The target is a transcriptional regulator of the AlpA family from the Rhizobium/Agrobacterium group.

Target sequence: MHKFDNPNALLTLEEVAEYVGCARSTVYRLVAEGELPRFFKIGKINFMRVATLRTFIEKREQSALAA

Its site spans helical residues L13, R24, Y28 and A32, and stretches of loop and strand at R38–K41 and K44–N46. The binder is an antibody Fv.

Starting design: VH: QVQLPESGPRLVKPSETLSLTCSVSGESISRSGLLWTWIRQHPGKGLEWIGNIHHSGSTNYSPSLKTRLTISIDTSKNQFYLRLNSATAADTAVYYCARFHDLGDLSVPPSNDRHVWGQGTTVTVSS VL: DIVMTQSPLSLPVTPGEPASISCRSSQSLVDDNGFTMLDWYLQKPGQSPQLLIYLLEIQDSGVPDRFSGSGSGTYFTLKISRVEAEDVGVYYCMQSLTDRFTFGQGTKVEIK

Predicted structure:
Amino acid sequence: MHKFDNPNALLTLEEVAEYVGCARSTVYRLVAEGELPRFFKIGKINFMRVATLRTFIEKREQSALAA
Amino acid sequence: QVQLPESGPRLVKPSETLSLTCSVSGESISRSGLLWTWIRQHPGKGLEWIGNIHHSGSTNYSPSLKTRLTISIDTSKNQFYLRLNSATAADTAVYYCARFHDLGDLSVPPSNDRHVWGQGTTVTVSS
Amino acid sequence: DIVMTQSPLSLPVTPGEPASISCRSSQSLVDDNGFTMLDWYLQKPGQSPQLLIYLLEIQDSGVPDRFSGSGSGTYFTLKISRVEAEDVGVYYCMQSLTDRFTFGQGTKVEIK
Repeated sequence: MHKFDNPNALLTLEEVAEYVGCARSTVYRLVAEGELPRFFKIGKINFMRVATLRTFIEKREQSALAA
Repeated sequence: QVQLPESGPRLVKPSETLSLTCSVSGESISRSGLLWTWIRQHPGKGLEWIGNIHHSGSTNYSPSLKTRLTISIDTSKNQFYLRLNSATAADTAVYYCARFHDLGDLSVPPSNDRHVWGQGTTVTVSS
Repeated sequence: DIVMTQSPLSLPVTPGEPASISCRSSQSLVDDNGFTMLDWYLQKPGQSPQLLIYLLEIQDSGVPDRFSGSGSGTYFTLKISRVEAEDVGVYYCMQSLTDRFTFGQGTKVEIK
């Protein structure tokens, strides 16, 4: 099972960039602008759950379709 | 807007204590993820980091100044302080307070200003 | 502490031409998240330092596109694609990998 198929898996910054299909610096800017969810930390490492990213994307897609 | 005015005596006699205050406006000094920092610049020279303090009271000091240096914080006044004991002419400099944000922490919303510097205040140590 | 070494220390420039400043660190500036914790500042005459580039390559808000940062490991470069008269001042690299920040010596950029 690929990590991206597990909604409870924790994605690093690099893995979020892979999931979205953009550069790590782009993920940074999108999070700072509120266009992606914030990360949370365990120790010093930034993580995002797959479910969090998927839910956020789904909400953005639904908002665009409703317009 | 976050602003960091420095204040304190502009002339200090040798052997006396150099004391400066940084007054923070526009945000709480207790906000997480910030390092409240002192930096100085000798005439015609580059920037020299002096030390910093976290709102918890935890400090880091420049090794060359550590034995004479105290940085403290008063969260109720939204201020942090520099005290440098036994001043000499070599301590003559422009002193800046600054706030540094951990820009690699994606769990904390970035502020509009990533790092903020005061205007600087010149302190002269002379007889 | 991490030593930051800049070159050149003095950089006379002609407006309209490219300029480049380098900075080396005594150890890698890459943190546990893969960020390179390297900033560039410009200090214009009589002013406080202003942030230009952070995390190696990200422009601060309002910084012109002619400024770019790059590097890897322990070697970093600030480039100005077309120098303008307003770009004069002293440029500093700074590491923030540790809570004990350190600066390069500065590079004075001036119009020749």

Numbering is sequential along each chain. Binder residues are marked heavy or light, and unmarked residues belong to the target. Initially, CDR-H3 lies along R38–K41, light N33 hydrogen-bonds to K44 and N46, and heavy L106 joins light F35, Y54, L55 and I58 around the target's Y28. All structures and binding outcomes here are computed predictions, not measurements. Each design modifies the best one so far, the incumbent.

Design 1, heavy S107R/P110K, replaces CDR-H3 residues that rest on F40 and A32, respectively. This binder is predicted to underperform the incumbent by a wide margin. It cannot be placed reliably on the target, perhaps because two long, positive side chains are unwelcome near R38 and K41.

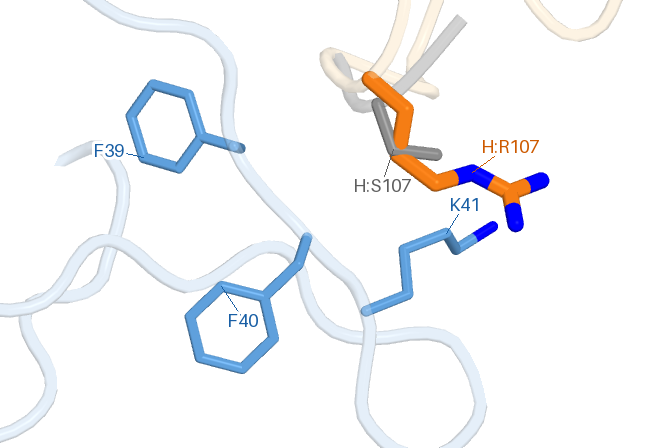
Heavy S107R beside F39, F40 and K41, with the old side chain gray, the new one orange and target residues blue. The close-ups each come from a single predicted structure, whose polar contacts are dashed; the description keeps to bonds found in a majority of the models.

Design 2, heavy D105S/light N33L, changes an aspartate that forms a salt bridge with K41 and a CDR-L1 asparagine that touches I45 while bonding to K44 and N46. The binder is expected to rank far below the incumbent. No dependable complex emerges. Serine lacks the charge and leucine the hydrogen-bonding amide, so either loss could be responsible.

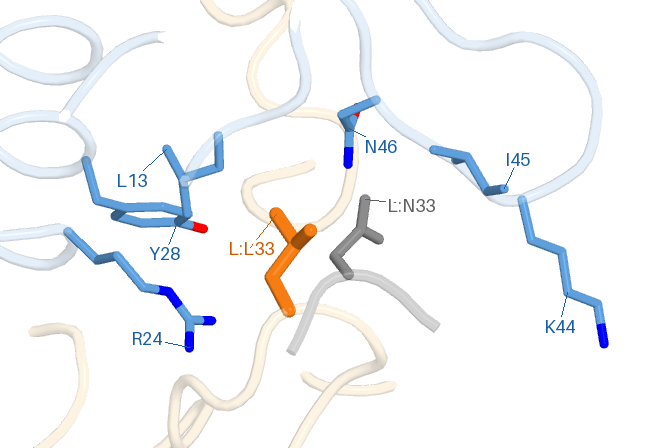
Light N33L among L13, R24, Y28, K44, I45 and N46.

Design 3, light Q59R/R100S, alters positions in CDR-L2 and CDR-L3 that make no consistent contact with the target. Given these changes, the Fv is predicted to bind about as well as before, and the incumbent stays. Neither new residue engages the target. The salt bridge from heavy D105 to K41 disappears, which suggests that it is not essential by itself.

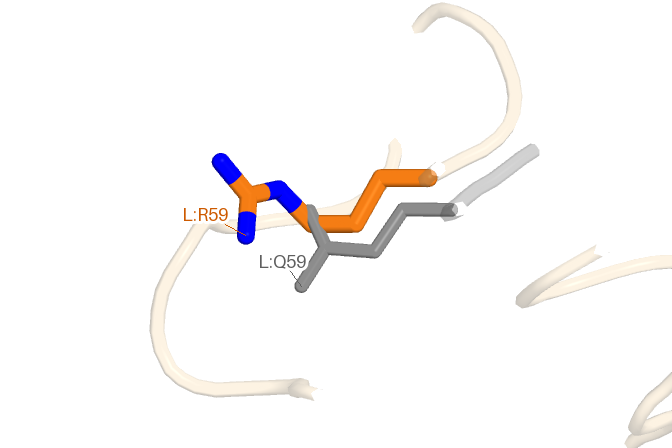
Light Q59R, with no target residue near enough to be drawn.

Design 4, heavy P109L/light G34E/light I58R, replaces a proline against R38, a glycine whose backbone bonds to R24, and a CDR-L2 isoleucine against Y28. This variant performs better than the incumbent in the prediction, and all three changes are carried forward. The leucine and glutamate preserve the earlier contacts. Light R58 still meets Y28 but also reaches S25, touching it and bonding to its backbone, while the backbone of light N33 gains a bond to R24. Wider coverage of the helix may explain the gain, although no change is isolated.

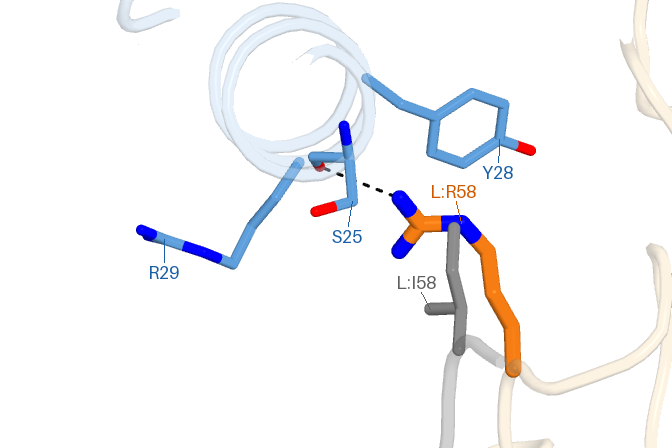
Light I58R beside S25, Y28 and R29.

Design 5, heavy D105Q/S107N/L109Y, changes the aspartate paired with K41, a serine that touches F40 and bonds through its backbone to R38, and the leucine on R38. In predicted binding, these changes make the binder far inferior to the incumbent. Its position on the target is uncertain. Losing a charge while enlarging all three side chains may spoil the fit of CDR-H3.

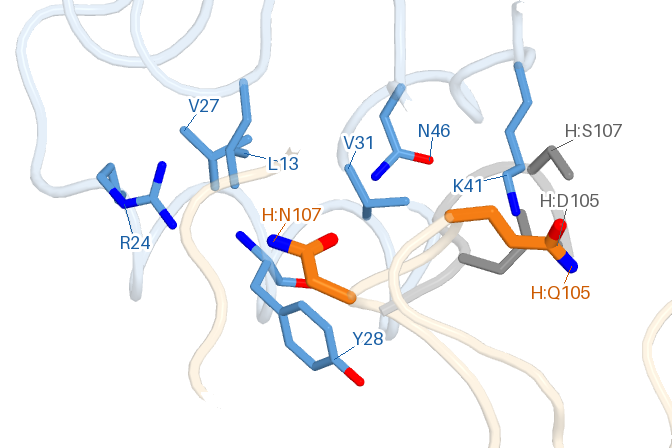
Heavy D105Q/S107N laid onto the incumbent's pose, with Y28, V31, K41 and N46 among the residues shown.

Design 6, heavy L109V/light F35Y, shortens the leucine on R38 and adds a hydroxyl to the CDR-L1 ring lying against L13 and Y28. The binder is modelled to underperform the incumbent severely, and no trustworthy arrangement is found. Burying a hydroxyl among nonpolar neighbors could be costly, as could the shorter reach of valine.

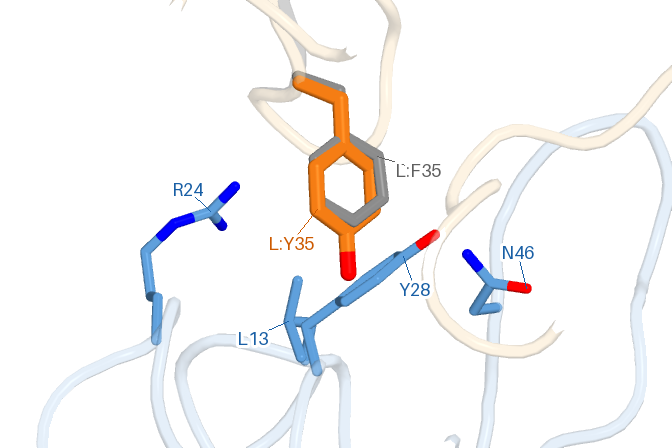
Light F35Y laid onto the incumbent's pose beside L13, R24, Y28 and N46.

Design 7, heavy D102E/S107G, lengthens another aspartate that pairs with K41 in the incumbent and removes the serine side chain on F40. With these changes, the predicted binding ranks far below the incumbent's. The new contacts cannot be established. Glutamate keeps the charge but may misplace it, and glycine may make the loop too flexible.

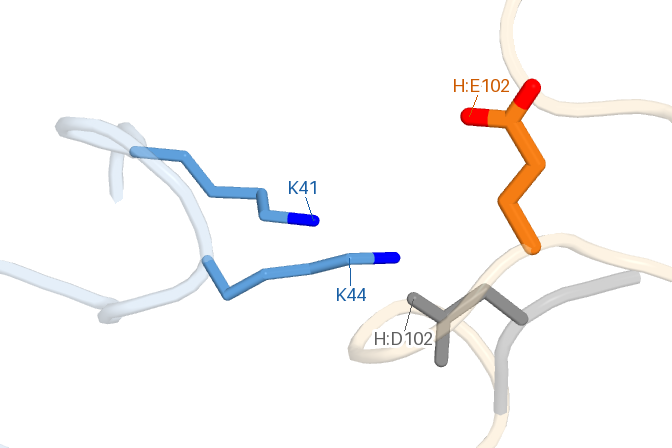
Heavy D102E laid onto the incumbent's pose near K41 and K44.

Design 8, light E34Y/L55W, replaces the glutamate whose backbone bonds to R24 and a CDR-L2 leucine against Y28. Given this pair, the Fv is expected to bind much worse. It settles into no clear orientation, possibly because the larger aromatic groups crowd the helix that carries R24 and Y28.

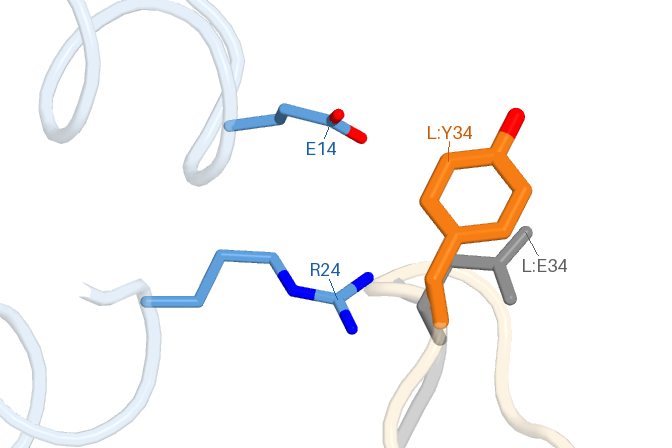
Light E34Y beside E14 and R24.

Design 9, heavy D105E/light N33R, changes an aspartate paired with K41 and the asparagine bonded to R24, K44 and N46. Against the target, the variant is predicted to perform far worse than the incumbent. The interface is unresolved. Arginine may be too long for the asparagine's bonds and poorly suited to the positive R24 and K44, though the lengthened acid could also contribute.

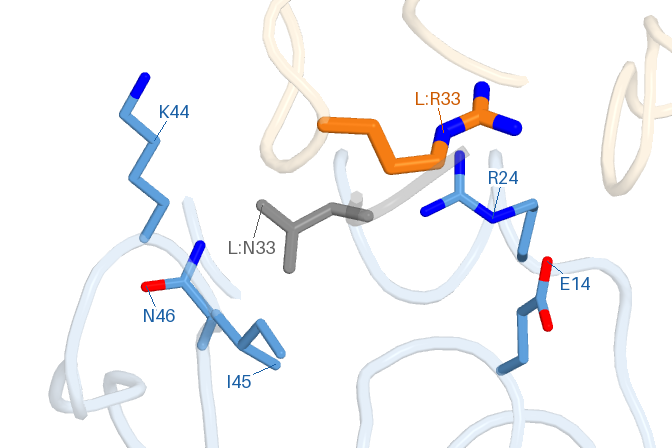
Light N33R among E14, R24, K44, I45 and N46.

Design 10, heavy D102E/light N33Q, adds one methylene each to the other partner of K41 and to the same asparagine. These changes are computed to leave the binder greatly inferior to the incumbent, with no reliable placement. Both functional groups are conserved, so side-chain length appears to matter at one or both positions.

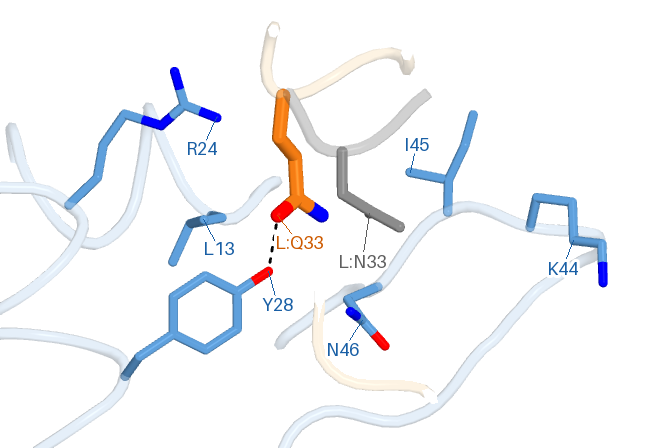
Light N33Q among L13, R24, Y28, K44, I45 and N46.

Design 11, heavy P110I/light R58M, replaces a proline that now only grazes Y28 and the arginine on S25 and Y28. The binder is predicted to outbind the incumbent, and both changes are kept. Light M58 gives up the hydrogen bond to S25 but lies across S25, Y28 and R29. Heavy I110 merely brushes A32, while heavy L109 moves from R38 onto Y28. An uncharged, flexible chain plausibly suits the neighborhood of R29 better than arginine, and removing the proline may let CDR-H3 settle against the helix.

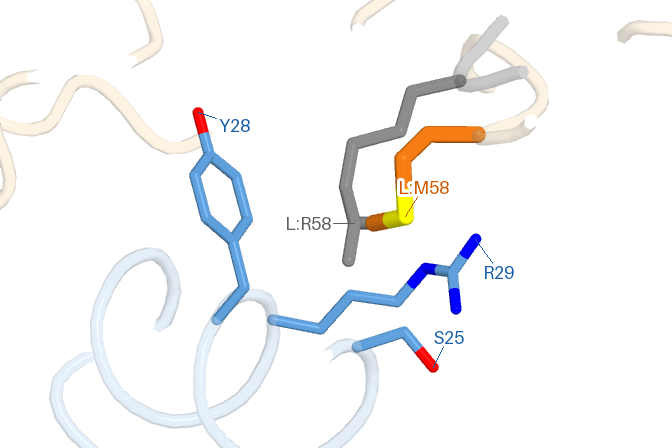
Light R58M beside S25, Y28 and R29.

Design 12, light D32N/N33D/L97F, changes an aspartate against K44, the asparagine engaging R24 and K44–N46, and a CDR-L3 leucine with no regular target contact. The binder is expected to rank below the incumbent. Light D33 keeps bonds to R24 and N46 but loses the I45 contact and the bonds to the target's backbone. Neither light N32 nor light F97 holds a contact, and the heavy D105 salt bridge is lost. Aspartate lacks the amide's hydrogen-bond donor, which may account for part of the decline.

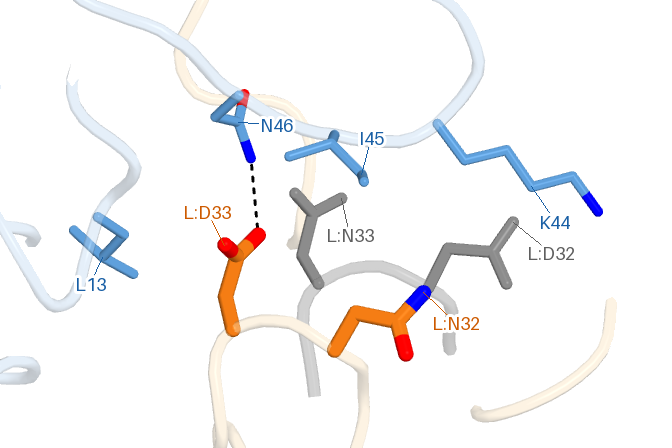
Light D32N/N33D beside L13, K44, I45 and N46.

Design 13, heavy V108T/light N33S, alters a valine in slight contact with R38 and the asparagine at K44–N46. Given these changes, the Fv is predicted to bind less well. Threonine stays at the edge of R38. Serine retains the bonds to R24 and K44 but loses I45 and N46, probably because it is too short. Elsewhere, the backbone of heavy L109 gains a bond to R38, and heavy D105 loses its salt bridge.

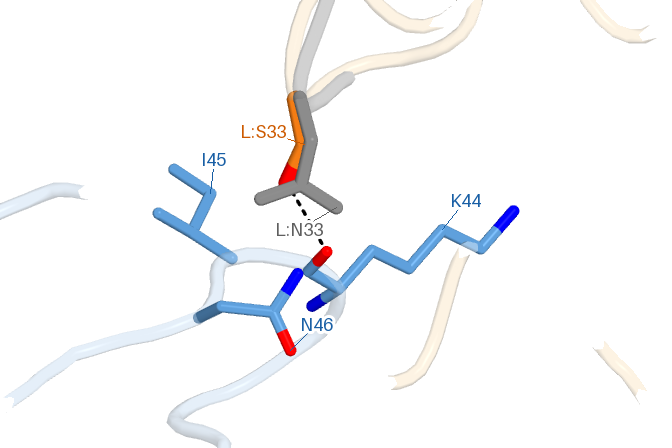
Light N33S beside K44, I45 and N46.

Design 14, heavy D105Q/S107E/L109M, replaces the aspartate paired with K41, the serine whose backbone bonds to R38, and the leucine now covering Y28, V31 and A32. The variant's modelled performance against the target is far worse than the incumbent's. Without a credible complex the cause is unclear, but an acid at heavy 107 apparently does not offset the other disruptions.

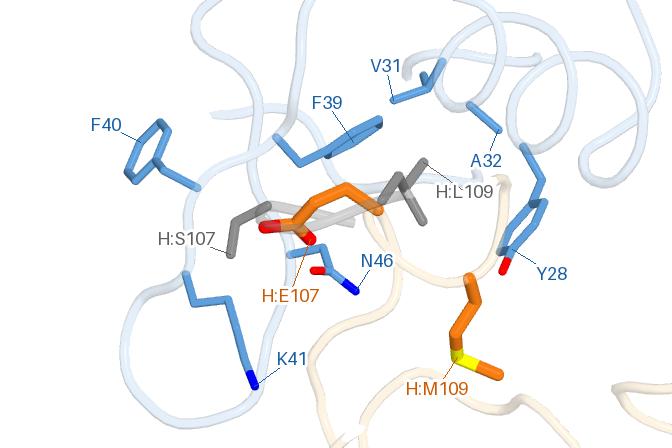
Heavy S107E/L109M laid onto the incumbent's pose near Y28, V31, A32, F39–K41 and N46.

Design 15, heavy L103R/L106Q/S107R, changes residues whose backbones bond to Y28, to F39 and N46, and to R38, respectively. Heavy L106 also nestles against Y28, F39 and N46. In expected binding, the result is far inferior to the incumbent, and no definite interface forms. A polar glutamine may fit badly between the aromatic rings, and the arginines may be repelled by this basic surface.

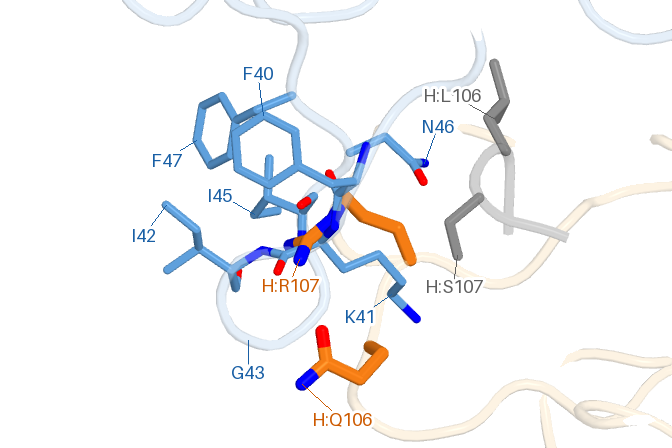
Heavy L106Q/S107R laid onto the incumbent's pose near F40–G43 and I45–F47.

Design 16, heavy G104M/light E34G, replaces a glycine whose backbone bonds to N46 and reverts a glutamate that now only skims R24. The binder is predicted to underperform the incumbent. Methionine keeps the bond to N46, and the restored glycine bonds to R24 through its backbone. The K41 salt bridge passes from heavy D105 to heavy D102, heavy L106 gains contact with L13, and light D32 with I45. These contacts do not readily explain the decline.

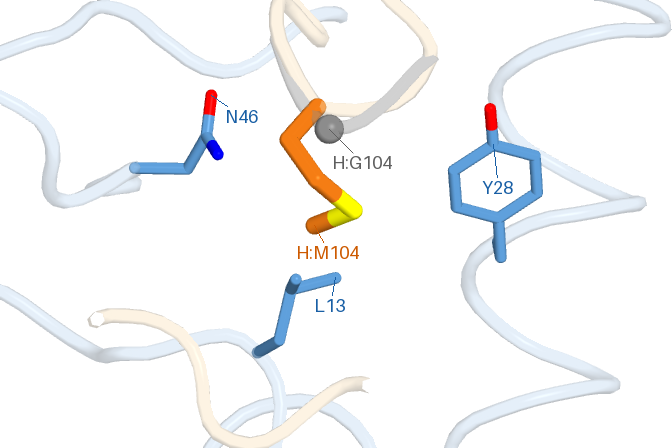
Heavy G104M beside L13, Y28 and N46.

The best binder overall is design 11, which carries heavy P109L/P110I and light G34E/I58M and is predicted to bind far better than the starting design, with a confidently modelled interface.

Final design: VH: QVQLPESGPRLVKPSETLSLTCSVSGESISRSGLLWTWIRQHPGKGLEWIGNIHHSGSTNYSPSLKTRLTISIDTSKNQFYLRLNSATAADTAVYYCARFHDLGDLSVLISNDRHVWGQGTTVTVSS VL: DIVMTQSPLSLPVTPGEPASISCRSSQSLVDDNEFTMLDWYLQKPGQSPQLLIYLLEMQDSGVPDRFSGSGSGTYFTLKISRVEAEDVGVYYCMQSLTDRFTFGQGTKVEIK

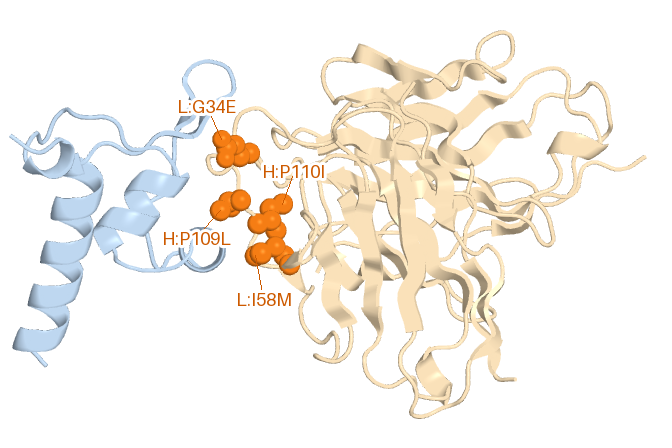
The whole final complex, with the target pale blue, the binder pale orange and side chains that differ from the start as orange spheres.

The predictions favor a largely nonpolar surround for Y28, supplied by heavy L106 and L109 and by light F35, Y54, L55 and M58. Leucine at heavy 109 extends this cover to V31 and A32, and methionine at light 58 to S25 and R29. Both gains include the replacement of a CDR-H3 proline with an aliphatic residue and a change at light 58, so the credit cannot be divided.

Along the target's strands and loops, the favored binder keeps short side chains and backbone hydrogen bonds: asparagine at light 33 for K44–N46, glycine at heavy 104, serine at heavy 107, and aspartates at heavy 102 and 105 near K41. Every design that replaces one of these has weaker predicted binding, though always with more than one change present. With the same caution, the predictions argue against adding positive charge to CDR-H3, lengthening its aspartates, or putting more polar or bulkier groups at heavy 106, light 35 and light 55.